Designing a nanobody against a Hydrogenobaculum Fur protein

The target, a Fur family ferric uptake regulator from an unclassified Hydrogenobaculum: MKKAFAISKLRELGYKITPQREYVLDLFLNSKEHPSAEALYGMVKERFPYISLSTVYNTLNTLVDIGLAKTIYLEDKTYFDPNMEPHSHFVCEHCGSIYDMEPVSIDLSSVKNDNIARTTSVEVFLYGVCKNCINVKAN

The starting nanobody: QVQLQESGGGLVQPGGSLRLSCAASGSTSSILIMGWYRQAPGKQRELVAAIASTGVTAYADSVKGRFTISRDNAKNTVYLQMNSLKPEDTAVYYCTALLIGGNYDYWGQGTQVTVSS

Predicted complex (target, then binder):
């Protein structure tokens, strides 16, 4: 259903459903990772050398707009997350990997700011060293 | 677990209208997308219309402008208003639902729509 829904909406917006755009959808919707548009573009170019970065961007942005993806803003880069379940993220400071984790609850009862009319979302990121990187040789 | 119950199918003349309903029960708070597929004899199933939990809708090209999908959140029910029906709309119509994080679609039993002069 996800791919069929995305395809129908992309057609409504005037985009052609080319083999390269379908490949973007297949790679992203089945991914367990959090690619940037540029990373996903690099993967798709291996099979479709003439794909444009704009094709990747407008496909991913459409998925965000229709509720099949989220954006993650980290260190001034944008990553895309196909996982719509409530969850939090762990970021490895050594390799930059982003891992899904169970949601971390935060008590917001102490949050006070006269500029806030209402809170619509909360994002939690844990930073540290992943198990793969902890095996790096000590000096 | 989600259970889906379709209703509203039947026989109608070309140019006529029908309204399909799909009531969802069970773990309905986790529904990400609800929609309608149809399957004509000898053909593959195709997506007809869908509505996401955000309210965003999408339609097959063959039904755009004639069919309208809508949702009643209080009743956990999705409707397909089918106007200007054509003989090629004859099919079994299946309600479908996809849960957040789900690996597969849930399907109703299907309801027959027949458009015949």
């Amino acid at each position: 259903m996800k791919k069929a829904f995305a395809i129908s909406k992309l057609r409504e917006l005037g985009y052609k459903i080319t083999p390269q755009r379908e490949y973007v959808l297949d790679l992203f919707l089945n991914s367990k990772e959090h690619p940037s548009a540029e990373a996903l573009y690099g993967m798709v170019k291996e099979r479709f050398p003439y794909i444009s970065l704009s094709t990747v961007y407008n496909t991913l942005n459409t998925l965000v707009d229709i509720g099949l993806a989220k954006t993650i803003y980290l260190e001034d880069k944008t990553y895309f997350d196909p996982n719509m379940e409530p969850h939090s993220h762990f970021v490895c400071e050594h390799c930059g990997s982003i891992y899904d984790m169970e949601p971390v609850s935060i008590d917001l009862s102490s949050v006070k700011n006269d500029n806030i009319a209402r809170t619509t979302s909360v994002e939690v990121f844990l930073y540290g060293v992943c198990k793969n990187c902890i095996n790096v040789k000590a000096n | 677990q989600v259970q889906l119950q379709e209703s509203g199918g039947g026989l109608v003349q070309p140019g006529g209208s029908l309204r399909l309903s799909c009531a969802a029960s069970g773990s309905t708070s986790s529904i990400l997308i609800m929609g309608w597929y149809r399957q004509a004899p000898g053909k593959q199933r195709e997506l007809v219309a869908a509505i996401a939990s955000t309210g965003v809708t999408a339609y097959a090209d063959s039904v755009k402008g004639r069919f309208t999908i809508s949702r009643d959140n209080a009743k956990n029910t999705v409707y397909l208003q089918m106007n200007s029906l054509k003989p090629e709309d004859t099919a079994v119509y299946y309600c479908t639902a996809l849960l957040i994080g789900g690996n597969y679609d849930y399907w109703g039993q299907g309801t027959q729509v027949t458009v015949s002069s």

The site spans a helical stretch of the target from Lys2 to Glu12, helix residues Leu29, Asn30, Asp65 and Ile66, and loop residues Met1, Gly67, Leu68 and Pro82 to Glu85. Numbering runs sequentially along each chain rather than by an antibody scheme, and every mutation is in the binder. All structures and effects on binding here are a model's informed guesses, not measurements. Each step mutates the working design, the best one so far, and is compared with it.

1. Is the predicted effect of I33Y + A58W on affinity positive, negative or null? Strongly negative, so the starting nanobody remains the working design. Beforehand, Ile33 in CDR1 lies against the target's Met1 and Phe5, and Ala58 in CDR2 against its Phe5, Ser8 and Lys9. Afterward, the model cannot place the binder reliably. Both positions already touch Phe5, so added rings may not fit.

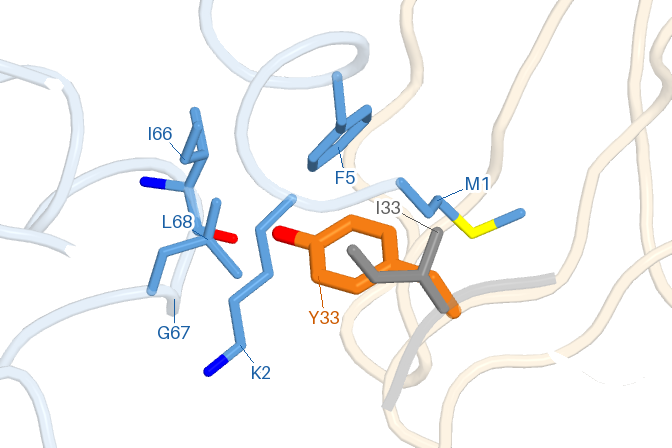
I33Y overlaid on the earlier pose near Met1, Phe5 and Leu68, with the old side chain gray, the new one orange and target residues blue. In every panel, a dashed line is a polar contact in that particular model; the text counts only contacts that most of the models share.

2. After A52Y + V56F, is the binder predicted to hold the target more or less avidly? Far less avidly, and both mutations are dropped. In CDR2, Ala52 rests on the target's Phe5 and Val56 on its Lys9 and Ile66. With aromatic replacements, no convincing complex emerges. Crowding is plausible, though either mutation could be responsible.

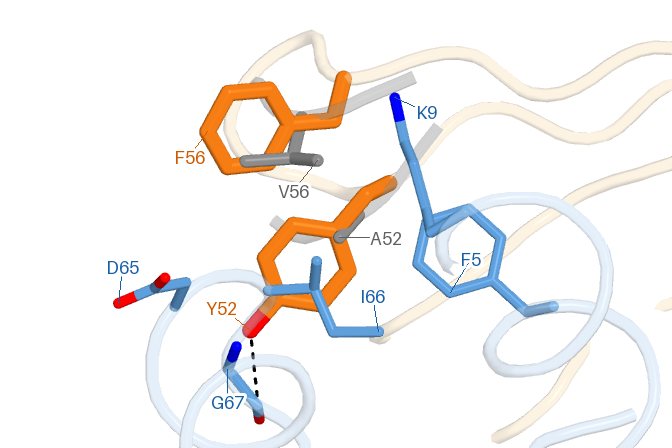
A52Y and V56F beside the target's Phe5, Lys9 and Ile66.

3. True or false: S30R + L98V would cost the binder some affinity? False; it is predicted to gain, and this becomes the working design. Ser30 in CDR1 has no stable partner, whereas the long, positive Arg30 forms a salt bridge with the target's Glu85. In CDR3, Val98 keeps leucine's contact with the target's Lys2 and adds Met1. The binder's Ile33 and Gly102 backbone also engage Lys2, while its Ala58 leaves Ser8. The charge pair is an appealing explanation, but the smaller valine may help too.

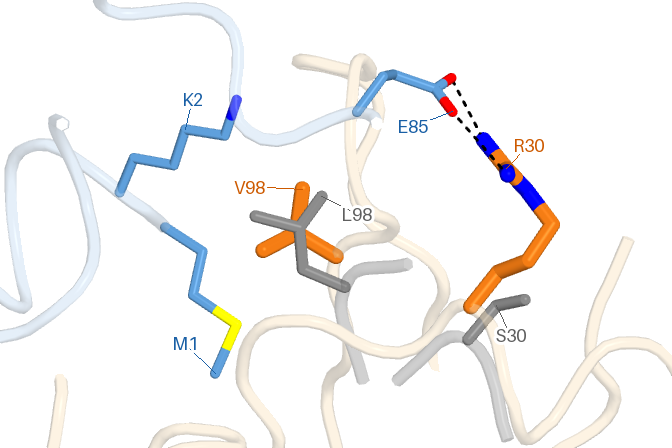
S30R and L98V with the target's Met1, Lys2 and Glu85.

4. If S53Y + V56I + T57I + T96V were the only difference from the working design, would binding stay the same? No, it is predicted to increase, and all four are carried forward. In CDR2, Tyr53 grazes the target's Gly67 and Met84, where serine had no steady contact. Ile56 covers Phe5, Lys9 and Ile66 as valine did, and Ile57 keeps the backbone hydrogen bond to Lys9. In CDR3, Val96 meets the target's Met1 with a methyl in place of threonine's hydroxyl, which may suit that greasy neighbor. Elsewhere, the binder's Tyr37 reaches Met1 and its Leu32 and Asn103 reach Lys2, while its Tyr59 loses a backbone bond to Glu12. No single mutation can be credited.

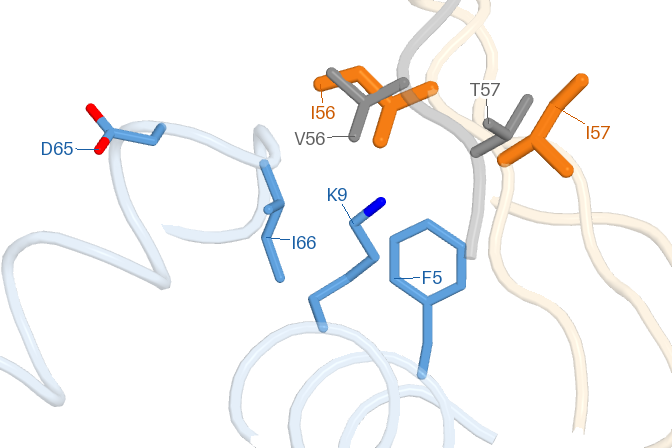
V56I and T57I near the target's Phe5, Lys9 and Ile66.

5. Is L32R + I56W + L99Y + I100Y expected to have a positive, negative or null effect on affinity? Sharply negative, and the set is discarded. In the working design, Leu32 touches the target's Lys2 and Leu68, Ile56 sits among Phe5, Lys9 and Ile66, Leu99 brushes Lys2, and Ile100 lies on Met84 and Glu85. The variant has no dependable pose. Arginine might repel Lys2, and the rings might be too large.

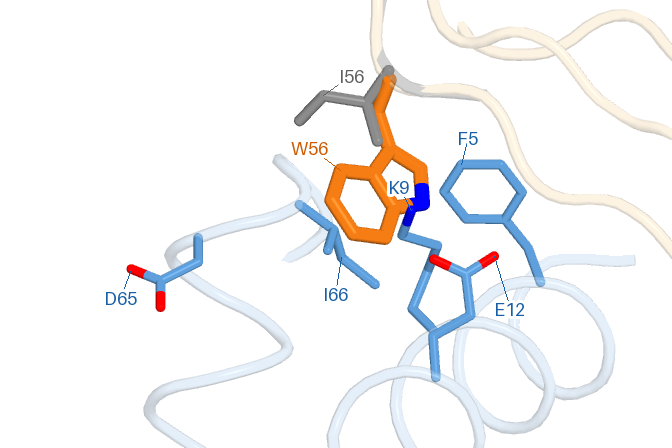
I56W overlaid on the earlier pose beside the target's Phe5, Lys9 and Ile66.

6. Does A52I + Y53Q + T54D + Y59F make modelled binding more or less avid? Less avid, it seems, so the working design stands. Ile52 extends beyond the target's Phe5 to Gly67 and Leu68, but the binder's Leu32 and Ile33 both lose Leu68, and Leu32 also loses Lys2. The larger residue may be displacing its own neighbors. Gln53 gives up light contact with the target's Gly67 and Met84, and Asp54 with Ile66. Phe59 retains tyrosine's bond to the target's Ser8, which uses the backbone.

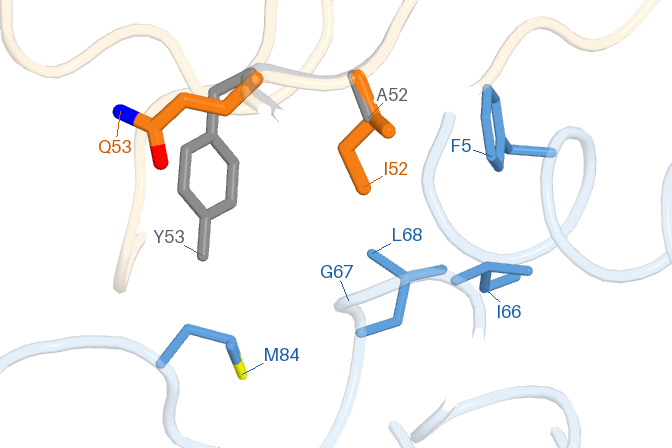
A52I and Y53Q with the target's Phe5, Gly67, Leu68 and Met84.

7. True or false: R30K + I33W + M34F + Y59N would weaken binding? True, a large loss is predicted, and none is kept. Before the change, Arg30 pairs with the target's Glu85, Ile33 nestles among Met1, Lys2, Phe5 and Leu68, Met34 skims Met1, and the Tyr59 backbone bonds to Ser8. Afterward, the binder's placement is uncertain. Lysine preserves the charge, so tryptophan in the enclosed position 33 is a likelier culprit, though unproven.

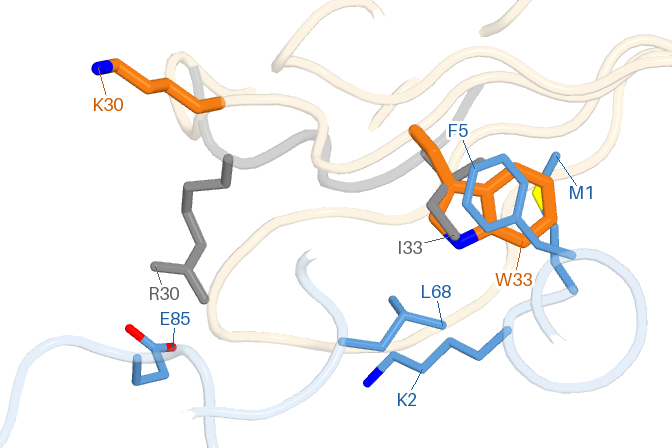
I33W and R30K overlaid on the earlier pose near the target's Met1, Phe5, Leu68 and Glu85.

8. Would binding stay the same if the working design differed only by I33Y + Y59V? No, it is predicted to fall steeply, and the pair is rejected. With no trustworthy pose, neither the packing of position 33 around the target's Phe5 nor the bond from position 59 to Ser8 can be traced. Every variant with a ring at 33 has fared this way, which suggests a tight space, although each carries other mutations.

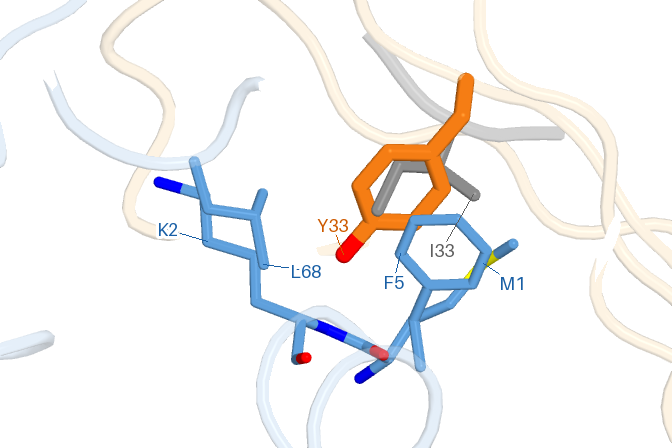
I33Y among the target's Met1, Lys2, Phe5 and Leu68.

9. Positive, negative or null: what is the computed effect of A58Q + N103Y on affinity? Negative, so neither stays. Gln58 keeps alanine's contacts with the target's Phe5 and Lys9 and adds hydrogen bonds to Ser8 and the Lys9 backbone. However, the binder's Ile56 and Ile57 both lose their hold on Lys9. In CDR3, Asn103 bonds to the target's Lys2, Asn30 and Leu29 backbone; tyrosine trades these for packing against Asn30 and a bond to the target's Ser31 backbone. The new contacts apparently do not repay the lost ones.

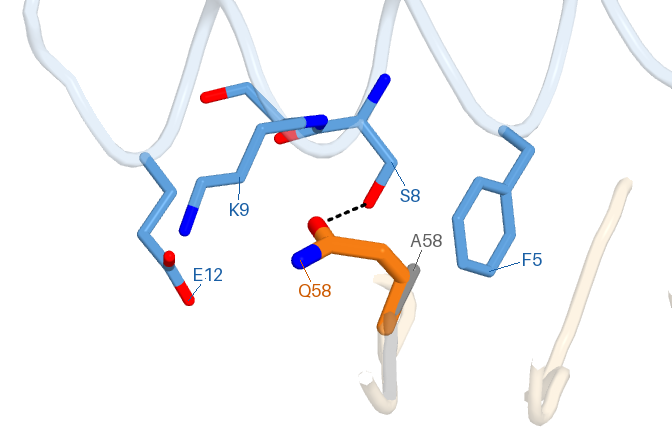
A58Q beside the target's Phe5, Ser8, Lys9 and Glu12.

10. With I56V + A97S, does the binder hold on more or less avidly? Apparently neither; predicted binding is about the same, and the working design is retained. Valine reaches the target's Phe5, Lys9 and Ile66 just as isoleucine does, and Ser97 in CDR3, like alanine, only skims Met1. Either branched aliphatic residue seems adequate at 56.

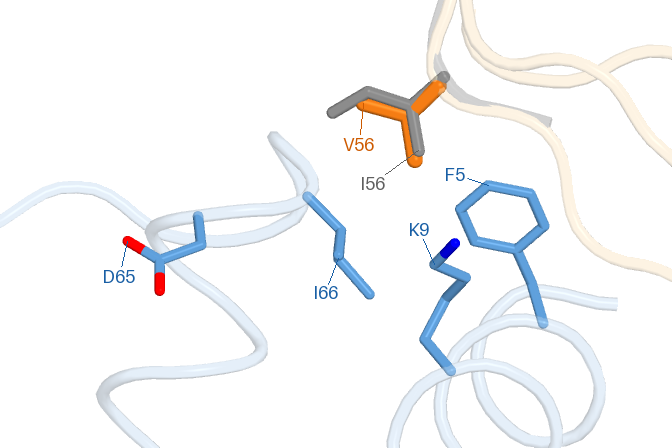
I56V near the target's Phe5, Lys9 and Ile66.

11. True or false: I57L would cost the binder some of its grip? False; predicted binding is essentially retained, but with no gain Ile57 stays. Threonine, isoleucine and leucine here all bond to the target's Lys9 through the backbone, which probably explains the tolerance. The binder's Ala58 slips off Lys9 at no evident cost.

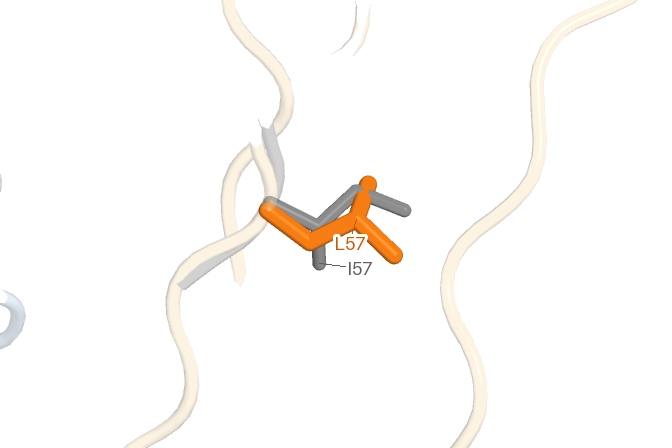
I57L, with no target residue close enough to be drawn.

12. If only I33E + I56Y were changed, would binding remain the same? No, it is expected to drop greatly, and both are set aside. The isoleucines flank the target's Phe5, and without them the model settles on no reliable arrangement. Glutamate could in principle pair with the target's Lys2, but would bury a charge among Met1, Phe5 and Leu68. Tyrosine, like the other rings tried at 56, may be too bulky.

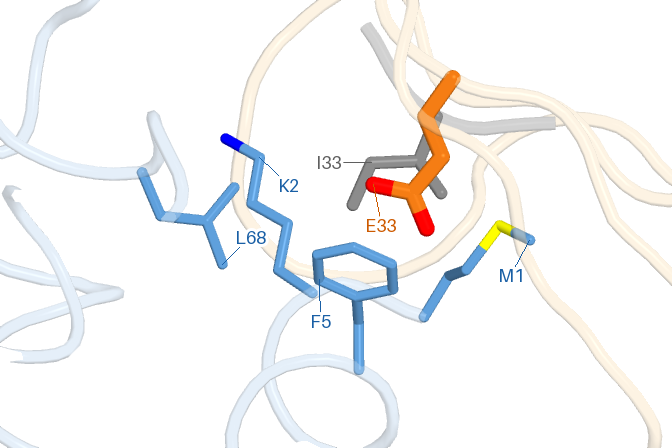
I33E overlaid on the earlier pose among the target's Met1, Lys2, Phe5 and Leu68.

13. Is the effect of G101P on predicted affinity positive, negative or null? Strongly negative, so glycine stays. Gly101 in CDR3 lightly touches the target's Asn83 and Glu85. Proline presses against Glu85, and the binder's Arg30 loses its salt bridge to that residue. This lone mutation accounts for the loss, perhaps because its rigid ring obstructs the charge pair or forbids a loop shape that glycine allows.

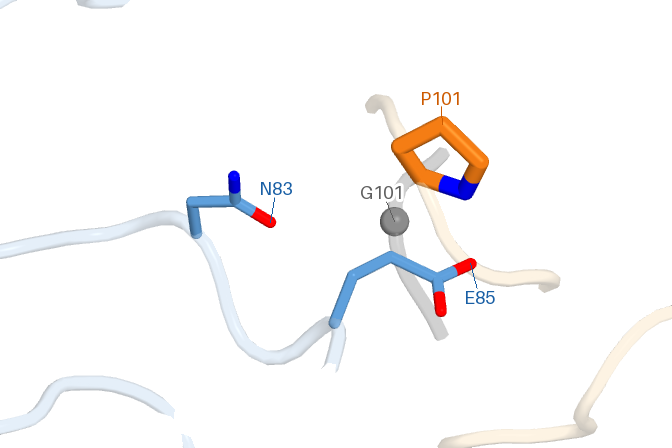
G101P next to the target's Asn83 and Glu85.

14. After I100K, is modelled binding more or less avid? More avid, it seems, and Lys100 joins the working design. Lysine keeps isoleucine's packing against the target's Met84 and Glu85 and adds a hydrogen bond between its backbone and that of Met84. The binder's Arg30 now also lies against Glu85 and its Leu99 backbone bonds to Lys2, while its Ala58 loses Lys9 and its Asn103 loses Lys2. An unbranched chain may let CDR3 settle better. Positive charge could also suit Glu85, though Lys100 forms no salt bridge.

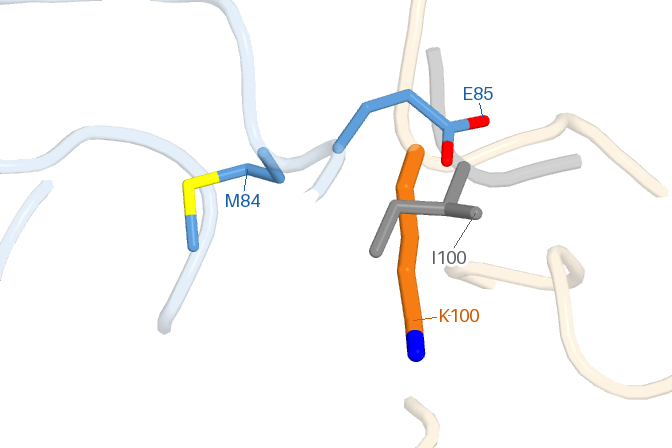
I100K against the target's Met84 and Glu85.

15. True or false: A50V + Y53M + T54Y + G102E would reduce affinity? True, the predicted loss is large, and the working design is unchanged. Val50 in CDR2 adds the target's Met1 to alanine's contact with Phe5. Met53 and Tyr54 lose the faint contacts with its Gly67, Met84 and Ile66, and Glu102 keeps glycine's backbone bond to Lys2. The binder's Leu47 gains Met1 and its Asn103 regains Lys2, but its Leu32 and Leu99 lose Lys2 and its Ile56 loses Lys9. These shifts do not clearly explain so large a drop.

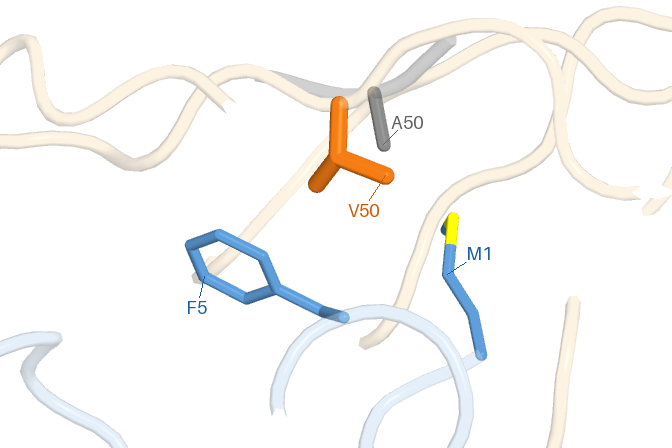
A50V beside the target's Met1 and Phe5.

16. Would binding hold steady with L32E + D105N as the only difference? No, it is predicted to decrease, and neither is adopted. Glu32 turns leucine's contact with the target's Lys2 into a salt bridge while still touching Leu68 and Met84. Asn105 in CDR3, like aspartate, lies against the target's Met1 and bonds to its backbone. Placing a charge beside hydrophobic residues may cost more than the bridge returns, or the lost charge at 105 may matter.

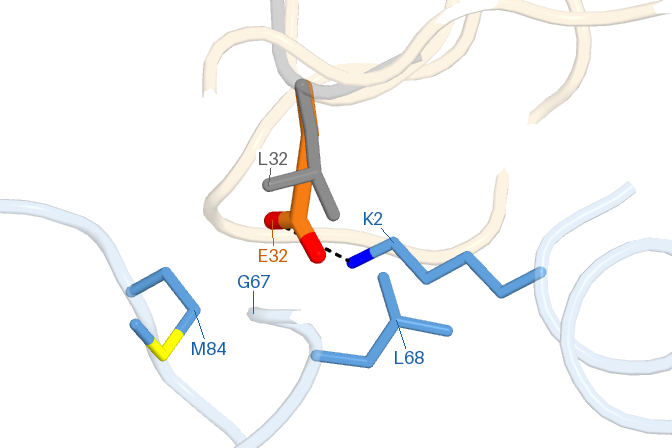
L32E with the target's Lys2, Leu68 and Met84.

The best design overall comes from step 14 and carries S30R + S53Y + V56I + T57I + T96V + L98V + I100K. Its modelled interface is confident, and it is predicted to bind far better than the start.

Its sequence: QVQLQESGGGLVQPGGSLRLSCAASGSTSRILIMGWYRQAPGKQRELVAAIAYTGIIAYADSVKGRFTISRDNAKNTVYLQMNSLKPEDTAVYYCVAVLKGGNYDYWGQGTQVTVSS

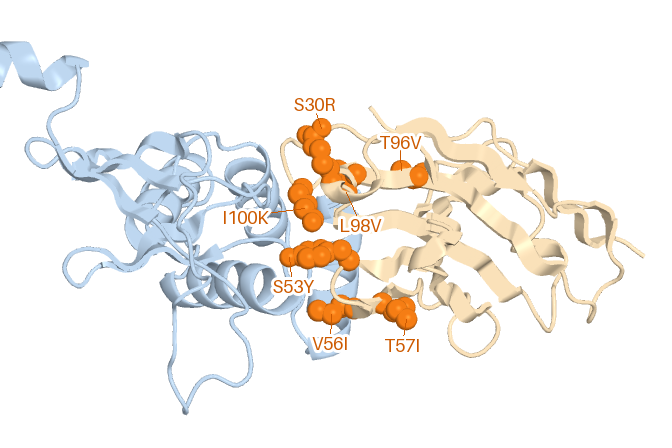
The final complex, with the target pale blue, the binder pale orange and side chains that differ from the start as orange spheres.

Around the target's Met1, Phe5, Ile66 and Leu68, the predictions favor a close, aliphatic fit: binder Leu32 and Ile33, alanines at 50, 52 and 58, isoleucine or valine at 56, and valines at 96 and 98. Beside the target's Met84 and Glu85, they favor long, positive side chains at 30 and 100, with glycine at 101. Binder positions 57 and 59 hold the target's Lys9 and Ser8 through their backbones, and 57 accepts leucine as readily as isoleucine. The binder's Asn103 and Asp105 bond to the target's Asn30 and Met1, and its framework Lys64 pairs with Glu12.

The clearest thing to avoid is proline at 101. On evidence from combined mutations, the predictions also disfavor rings at 33 and 56, charges at 32 and 33, and anything larger than alanine at 50, 52 or 58. A new hydrogen bond or salt bridge seems most useful when it leaves the packing around it intact.